# Side-chain swaps in a minibinder against a DnaA domain protein

The target was a chromosomal replication initiator DnaA C-terminal domain-containing protein from Rhodospirillales.

Target sequence: MSFALAEIRTTAPLRYKVSDPFVAEVIATVAAEFGLSEREMMVHSRDHRIWKPRMAAMYYARLLTSCSLPELGRVFGGRSHTTVLRAFRRCREMIDADEMWAGRMDRLLVKLVEKIVTPRG

Starting binder sequence: MSFPEQLLVIFRKFDASGDAEEGLRELKELKDANPNLSELEIKYFNLFKKLIKILAEQRAKRQ

Backbone model:
């Protein structure tokens, strides 16, 4: 059962109760950056065009929101907290090893920081 | 300008200059200038301090 498919809408608040609703903005922003729908990003896939954006979203969700690791696992398609932790560590390793990836992560962070302060109405 | 908006201004200056030490100094000055911050405003301050450190570390590793 996929958590991500049920509750995300472009004009409505996140339907799941999460500790920090900013996680929806993280997911939307990352999906848009990589040209994916949010649903595509949640699919269990070994395609790097799918799992790398998902890893980026998990990374920033952990850094920028107060959601717990188990909660993030639920939000990201019913994954375990261990999966989220591994994705976080892998993303950090890739930032260290891959200059193009690090540059893309910088752009994502700047975009997300702007949205932290922007009123949501 | 709200306190979170002032934090964002400092972050933008750091982003443009690459000067993390200056960015962190400006955050501290802003916090010190506001002795009666709410619990939420302190949460924002700590978040922006963390964000400057994260981004500076990421950028330094590309050298």

All structures and outcomes here were computed, and none was tested by experiment.

## Helix 3 and its neighbors on helix 1

The first step made two swaps in the binder's helix 3, F48->V and Q58->W. F48 had rested on target V113 and V117, while Q58 had touched target I95 and hydrogen-bonded to D106. The modelled interaction got much stronger, and this variant became the reference, the design on which further swaps were made and judged. V48 only grazed target V117, but W58 spread across target Y59, Y60, I95, M105, D106 and L109. A broad indole ring probably suited this largely hydrophobic patch, although neither swap was tested alone.

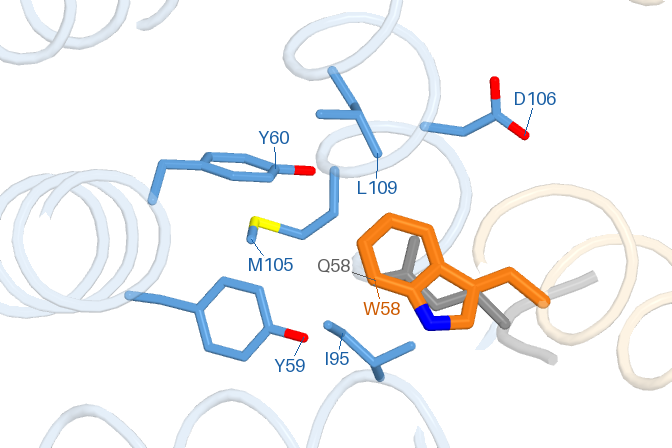
Q58->W beside target Y59, Y60, I95 and M105, with the old side chain gray, the new one orange and target residues blue. Here and below, any dashes link polar atoms that lie close in one sampled model; some don't hold up in repeat predictions, and the text doesn't count them.

Next came F11->N and Y44->M. Binder F11 had covered target V110 and V113, and Y44 had lain against target I116 and V117. The pair was predicted to be strongly deleterious, with no reliable placement of the binder. Asparagine, small and polar, was probably a poor partner for the valines.

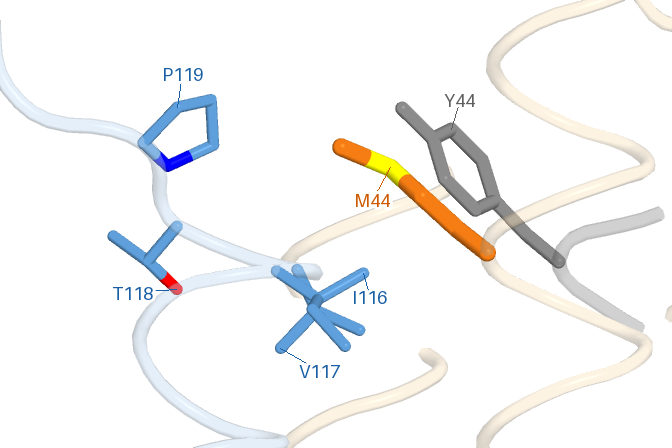
Y44->M near target I116 and V117.

L7->I and R59->T changed a leucine touching target V117 and an arginine salt-bridged to target D106. This step was computed to be highly unfavorable, and the binder's position became uncertain. Losing the charge pair was a plausible cause, since threonine is short and neutral.

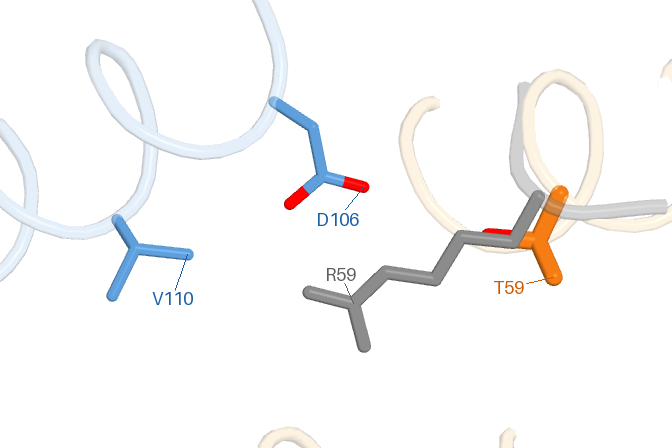
R59->T near target D106 and V110, with the variant laid onto the reference pose.

In the reference, binder D15 touched target V110 and sat near the like-charged D106, while binder R62 touched target E99 and A102 and formed a salt bridge with D106. With D15->N and R62->M, the modelled interaction got much weaker. N15 still met target V110, M62 kept only A102, and binder E5 left target P119. The lost bridge may have outweighed any relief from charge repulsion.

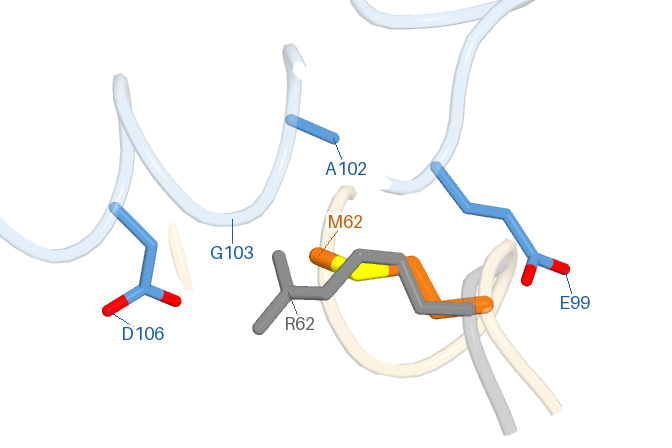
R62->M near target E99, A102 and D106.

## Along the target's C-terminal helix

The next step combined E5->M, L7->V and Y44->N. On the target, E5 had touched P119, L7 had touched V117, and Y44 had met both I116 and V117. The combination was predicted to be beneficial, and all three swaps passed into the reference. M5 had no lasting partner, V7 brushed target V117, and N44 retained target I116. Binder L51 gained target L63, while binder L8 lost target V113. These mostly reduced contacts did not explain the gain.

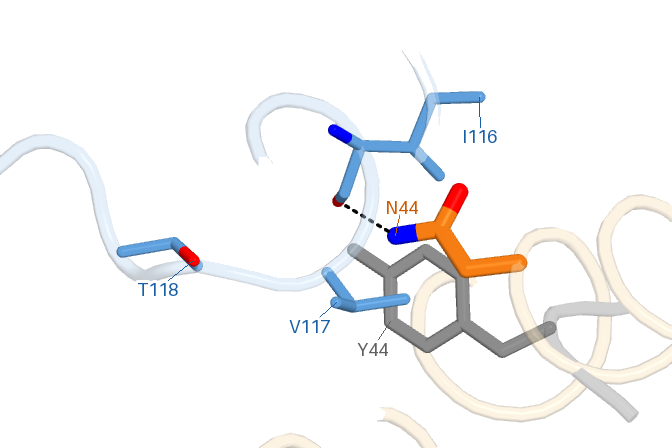
Y44->N near target I116, V117 and T118.

F11->V, D15->L and N44->W altered the ring over target V110 and V113, the acid beside target D106 and V110, and the amide on target I116. The prediction was strongly unfavorable and gave no dependable binding geometry. Valine may have been too short to replace the ring, though the other swaps could also have contributed.

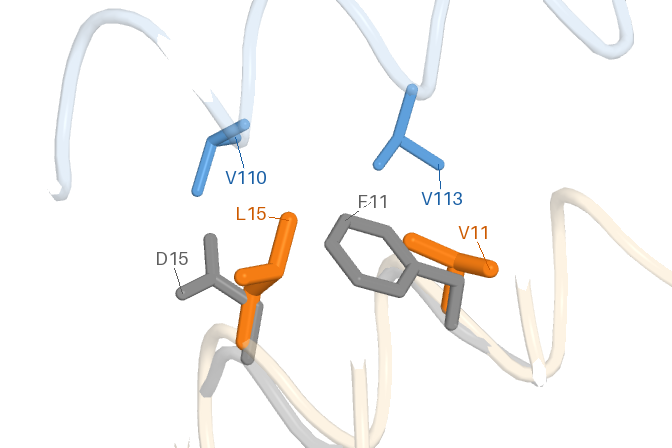
D15->L and F11->V near target V110 and V113, with the variant laid onto the reference pose.

Another step made L8->F, D15->V and L47->F. Binder L8 had contacted target E114 and V117, D15 had contacted target V110, and L47 had spanned target L64 and I116. The modelled interaction weakened sharply. F8 added target V110, V15 touched target D106 and V110, and F47 kept the leucine's partners. However, the salt bridge from binder R12 to target E114 disappeared, and binder L51 and L55 lost target L109 and D106, respectively. The bulkier rings may have disturbed the surrounding fit.

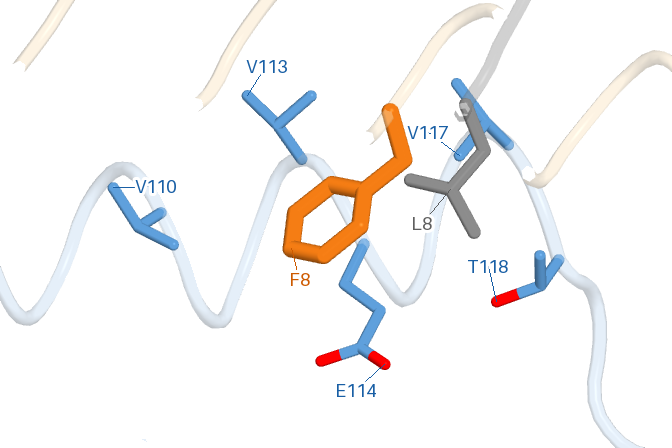
L8->F near target V110, E114 and V117.

## Around target D106

L55->S and R59->E replaced a leucine lying on target D106 and L109 and the arginine paired with D106. Together they were computed to be very deleterious, and the binder could not be placed with confidence. Glutamate probably turned attraction to the aspartate into repulsion.

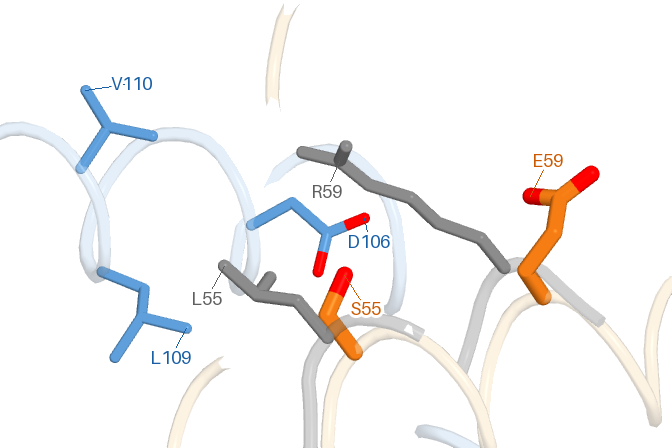
L55->S and R59->E near target D106, L109 and V110.

D15->Y and L55->N followed, changing the acid near target D106 and V110 and the leucine on target D106 and L109. The pair was predicted to be neutral and was not carried forward. Both new side chains hydrogen-bonded to target D106, with Y15 still on V110 and N55 still on L109. Those bonds may have been offset by losses elsewhere, including the contact between binder W58 and target Y60.

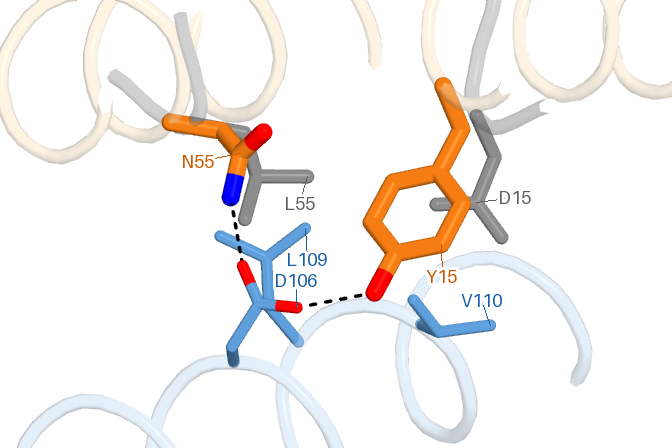
L55->N and D15->Y near target D106, L109 and V110.

W58->I and R59->H exchanged the indole on the patch around target Y60 and M105, along with the arginine bridging to target D106. A much weaker modelled interaction resulted, without a trustworthy pose. Isoleucine probably could not span the patch, and histidine, shorter than arginine and mostly uncharged, was unlikely to sustain the bridge.

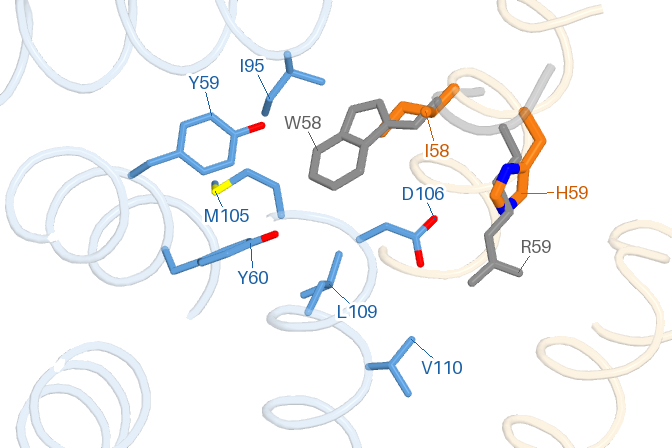
W58->I and R59->H near target Y60, I95, M105 and D106, with the variant laid onto the reference pose.

## The middle of helix 3 and its flanks

The swaps L51->W, I54->F and K61->H came together. Binder L51 had nestled among target L63, L64, L109 and V113, I54 had touched target L63, and K61 had formed a salt bridge with target D96. This step was computed to be highly unfavorable. The binder adopted a different pose, with W51 hydrogen-bonded to the backbone of target R62 and L63, both new rings against target F88, and H61 lacking a steady partner. The original arrangement probably had too little room for both rings.

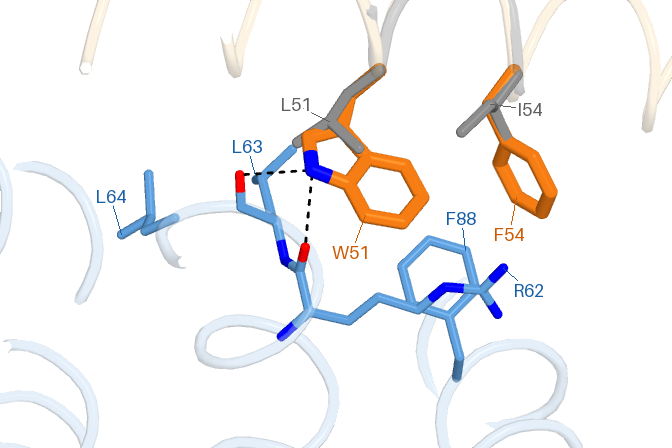
L51->W and I54->F near target R62, L63 and F88, with the reference binder laid onto the new pose.

V7->L, L8->I and L51->A changed a valine grazing target V117, a leucine on target E114 and V117, and the leucine among target L63, L64, L109 and V113. The modelled interaction stayed about as strong, so the reference stood. L7 and I8 both met target V117, I8 also reached T118, and A51 kept only target L109. New contacts, including a hydrogen bond from binder K50 to the backbone of target L63, may have compensated for the small alanine.

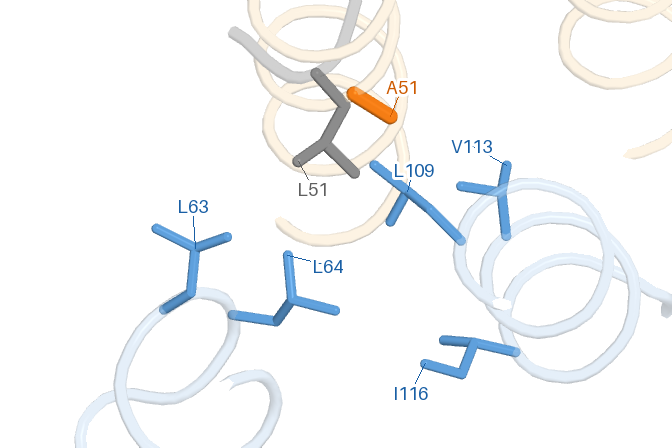
L51->A near target L63, L64, L109 and V113.

Then came F11->I, D15->Y and R62->L. The first two binder positions had shared target V110, with F11 also on V113, and binder R62 had by now only target A102 as a partner. The swaps were predicted to be strongly deleterious and left the docking unresolved. Because Y15 had been tolerated in another combination, losing F11 or R62 seemed the likelier cause.

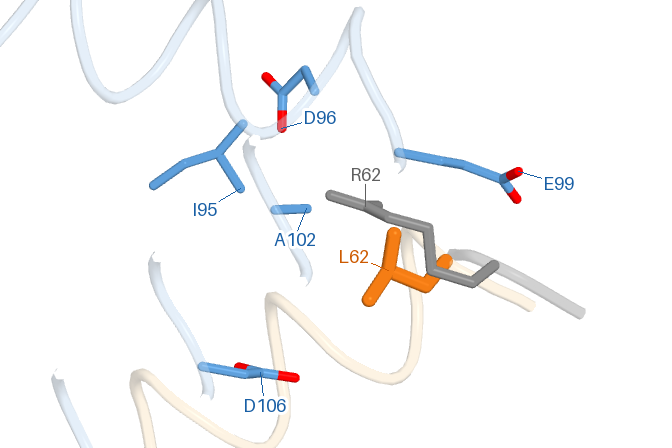
R62->L near target E99, A102 and D106.

D15->L, V48->I and L55->K affected, in turn, a contact with target V110, a light touch on target V113 and V117, and packing against target D106 and L109. The computed outcome was very unfavorable, and no well-defined complex emerged. Lysine might have paired with target D106, but burying its charge beside L109 may have cost more.

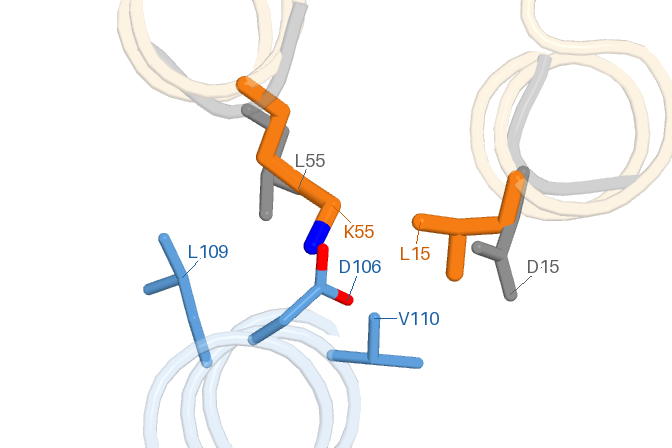
L55->K and D15->L near target D106, L109 and V110, with the variant laid onto the reference pose.

## Outer salt bridges and the packing between them

V7->L and L8->M were joined by K43->M. Binder V7 had skimmed target V117, L8 had lain on target E114 and V117, and K43 had formed a salt bridge with target D20. The modelled interaction got weaker. L7 met target V117 and M8 kept the leucine's partners, but M43 found none and binder L47 lost target L64. The missing bridge was the simplest explanation.

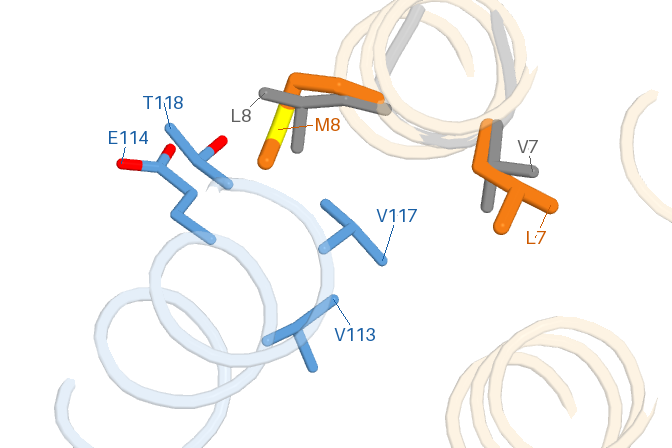
L8->M and V7->L near target E114 and V117.

R12->A and I54->Y replaced the salt-bridge partner of target E114 and an isoleucine on target L63. Their predicted effect was severely deleterious. Y54 kept target L63 and hydrogen-bonded to target Y59, but A12 made no stable contact, and binder D15, L51 and W58 lost target V110, V113 and Y59, respectively. The new bond apparently could not repay the lost bridge and packing.

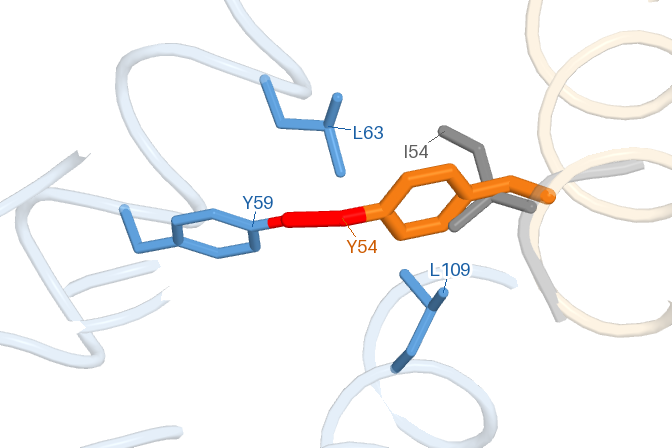
I54->Y near target Y59, L63 and L109.

In V48->W and K61->Y, the outgoing valine had scarcely reached target V113 and V117, and the lysine had paired with target D96. The modelled interaction became far weaker, with the binder's placement in doubt. Tryptophan may have crowded the target helix, while tyrosine lacked the charge for a salt bridge.

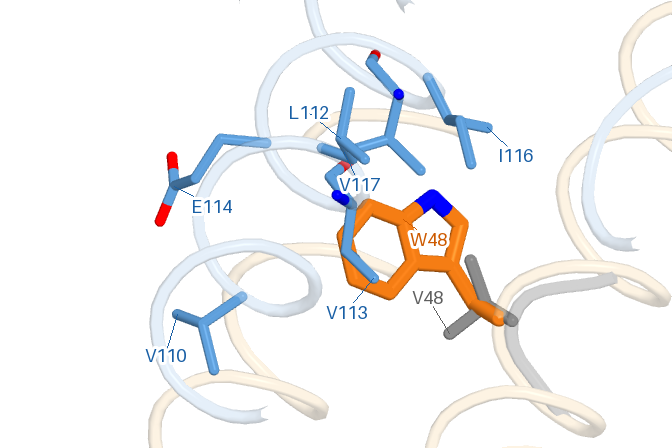
V48->W near target V113, I116 and V117, with the variant laid onto the reference pose.

K43->N, L51->F and I54->F changed the lysine paired with target D20, the leucine among target L63, L64, L109 and V113, and the isoleucine on target L63. This set was computed to be unfavorable. N43 had no steady partner, and neither ring touched target L63: F51 kept its other partners and F54 met target L109. Binder N44, L47 and L55 also lost contacts, suggesting that added bulk compounded the loss of the bridge.

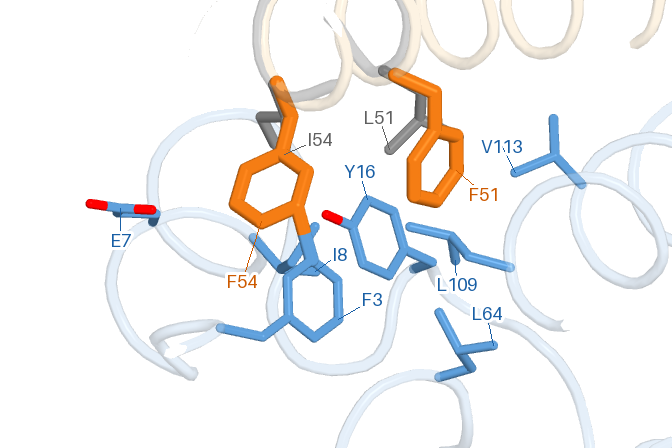
L51->F and I54->F near target L64, L109 and V113, with the reference binder laid onto the new pose.

F11->L and L24->F swapped the ring on target V110 and V113 and a helix 2 leucine with no regular target contact. The pair was predicted to be strongly deleterious. L11 retained only target V113, F24 gained no partner, and binder L47 and L51 lost target L64 and L63, respectively. Reduced coverage of the valines was a likely cause, although F24 could have altered the binder's own packing.

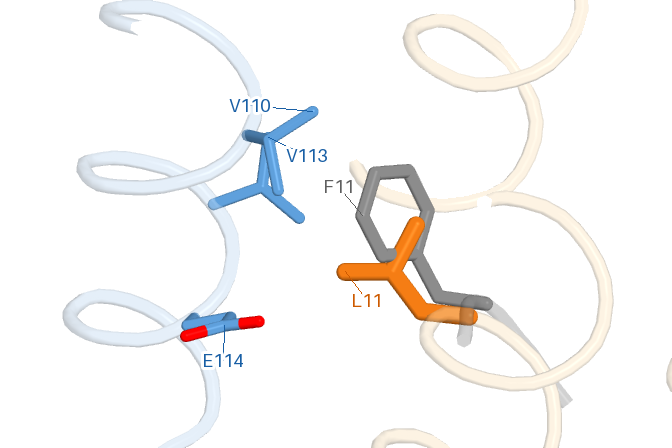
F11->L near target V110, V113 and E114.

## The whole interface

The best design overall carried E5->M, L7->V, Y44->N, F48->V and Q58->W. Its modelled interaction was much stronger than that of the start, and its interface was predicted with confidence.

Final binder sequence: MSFPMQVLVIFRKFDASGDAEEGLRELKELKDANPNLSELEIKNFNLVKKLIKILAEWRAKRQ

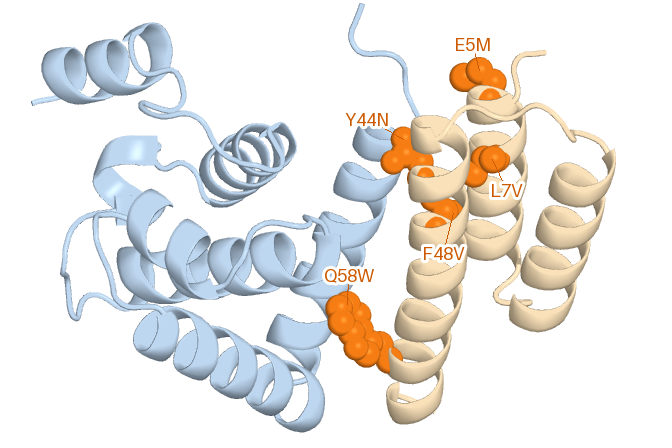
The final complex, with the target pale blue, the binder pale orange and side chains that differ from the start as orange spheres.

Since every step combined swaps, the preferences of single positions remained inferences. The predictions favored two aromatic anchors on the binder: W58 on the patch around target Y59, Y60, I95 and M105, and F11 across target V110 and V113. Around these they favored medium aliphatic side chains at binder positions 8, 47, 51, 54 and 55, although A51 and N55 were each tolerated alongside other swaps. Binder positions 44 and 48 did not need rings.

The predictions also favored long, positive side chains facing the target's acids, with binder R12, K43, R59 and K61 meeting target E114, D20, D106 and D96, respectively, and binder R62 retained beside target A102. They argued against removing or reversing those charges, shrinking either anchor, or placing aromatic bulk at binder positions 8, 47, 48, 51 and 54.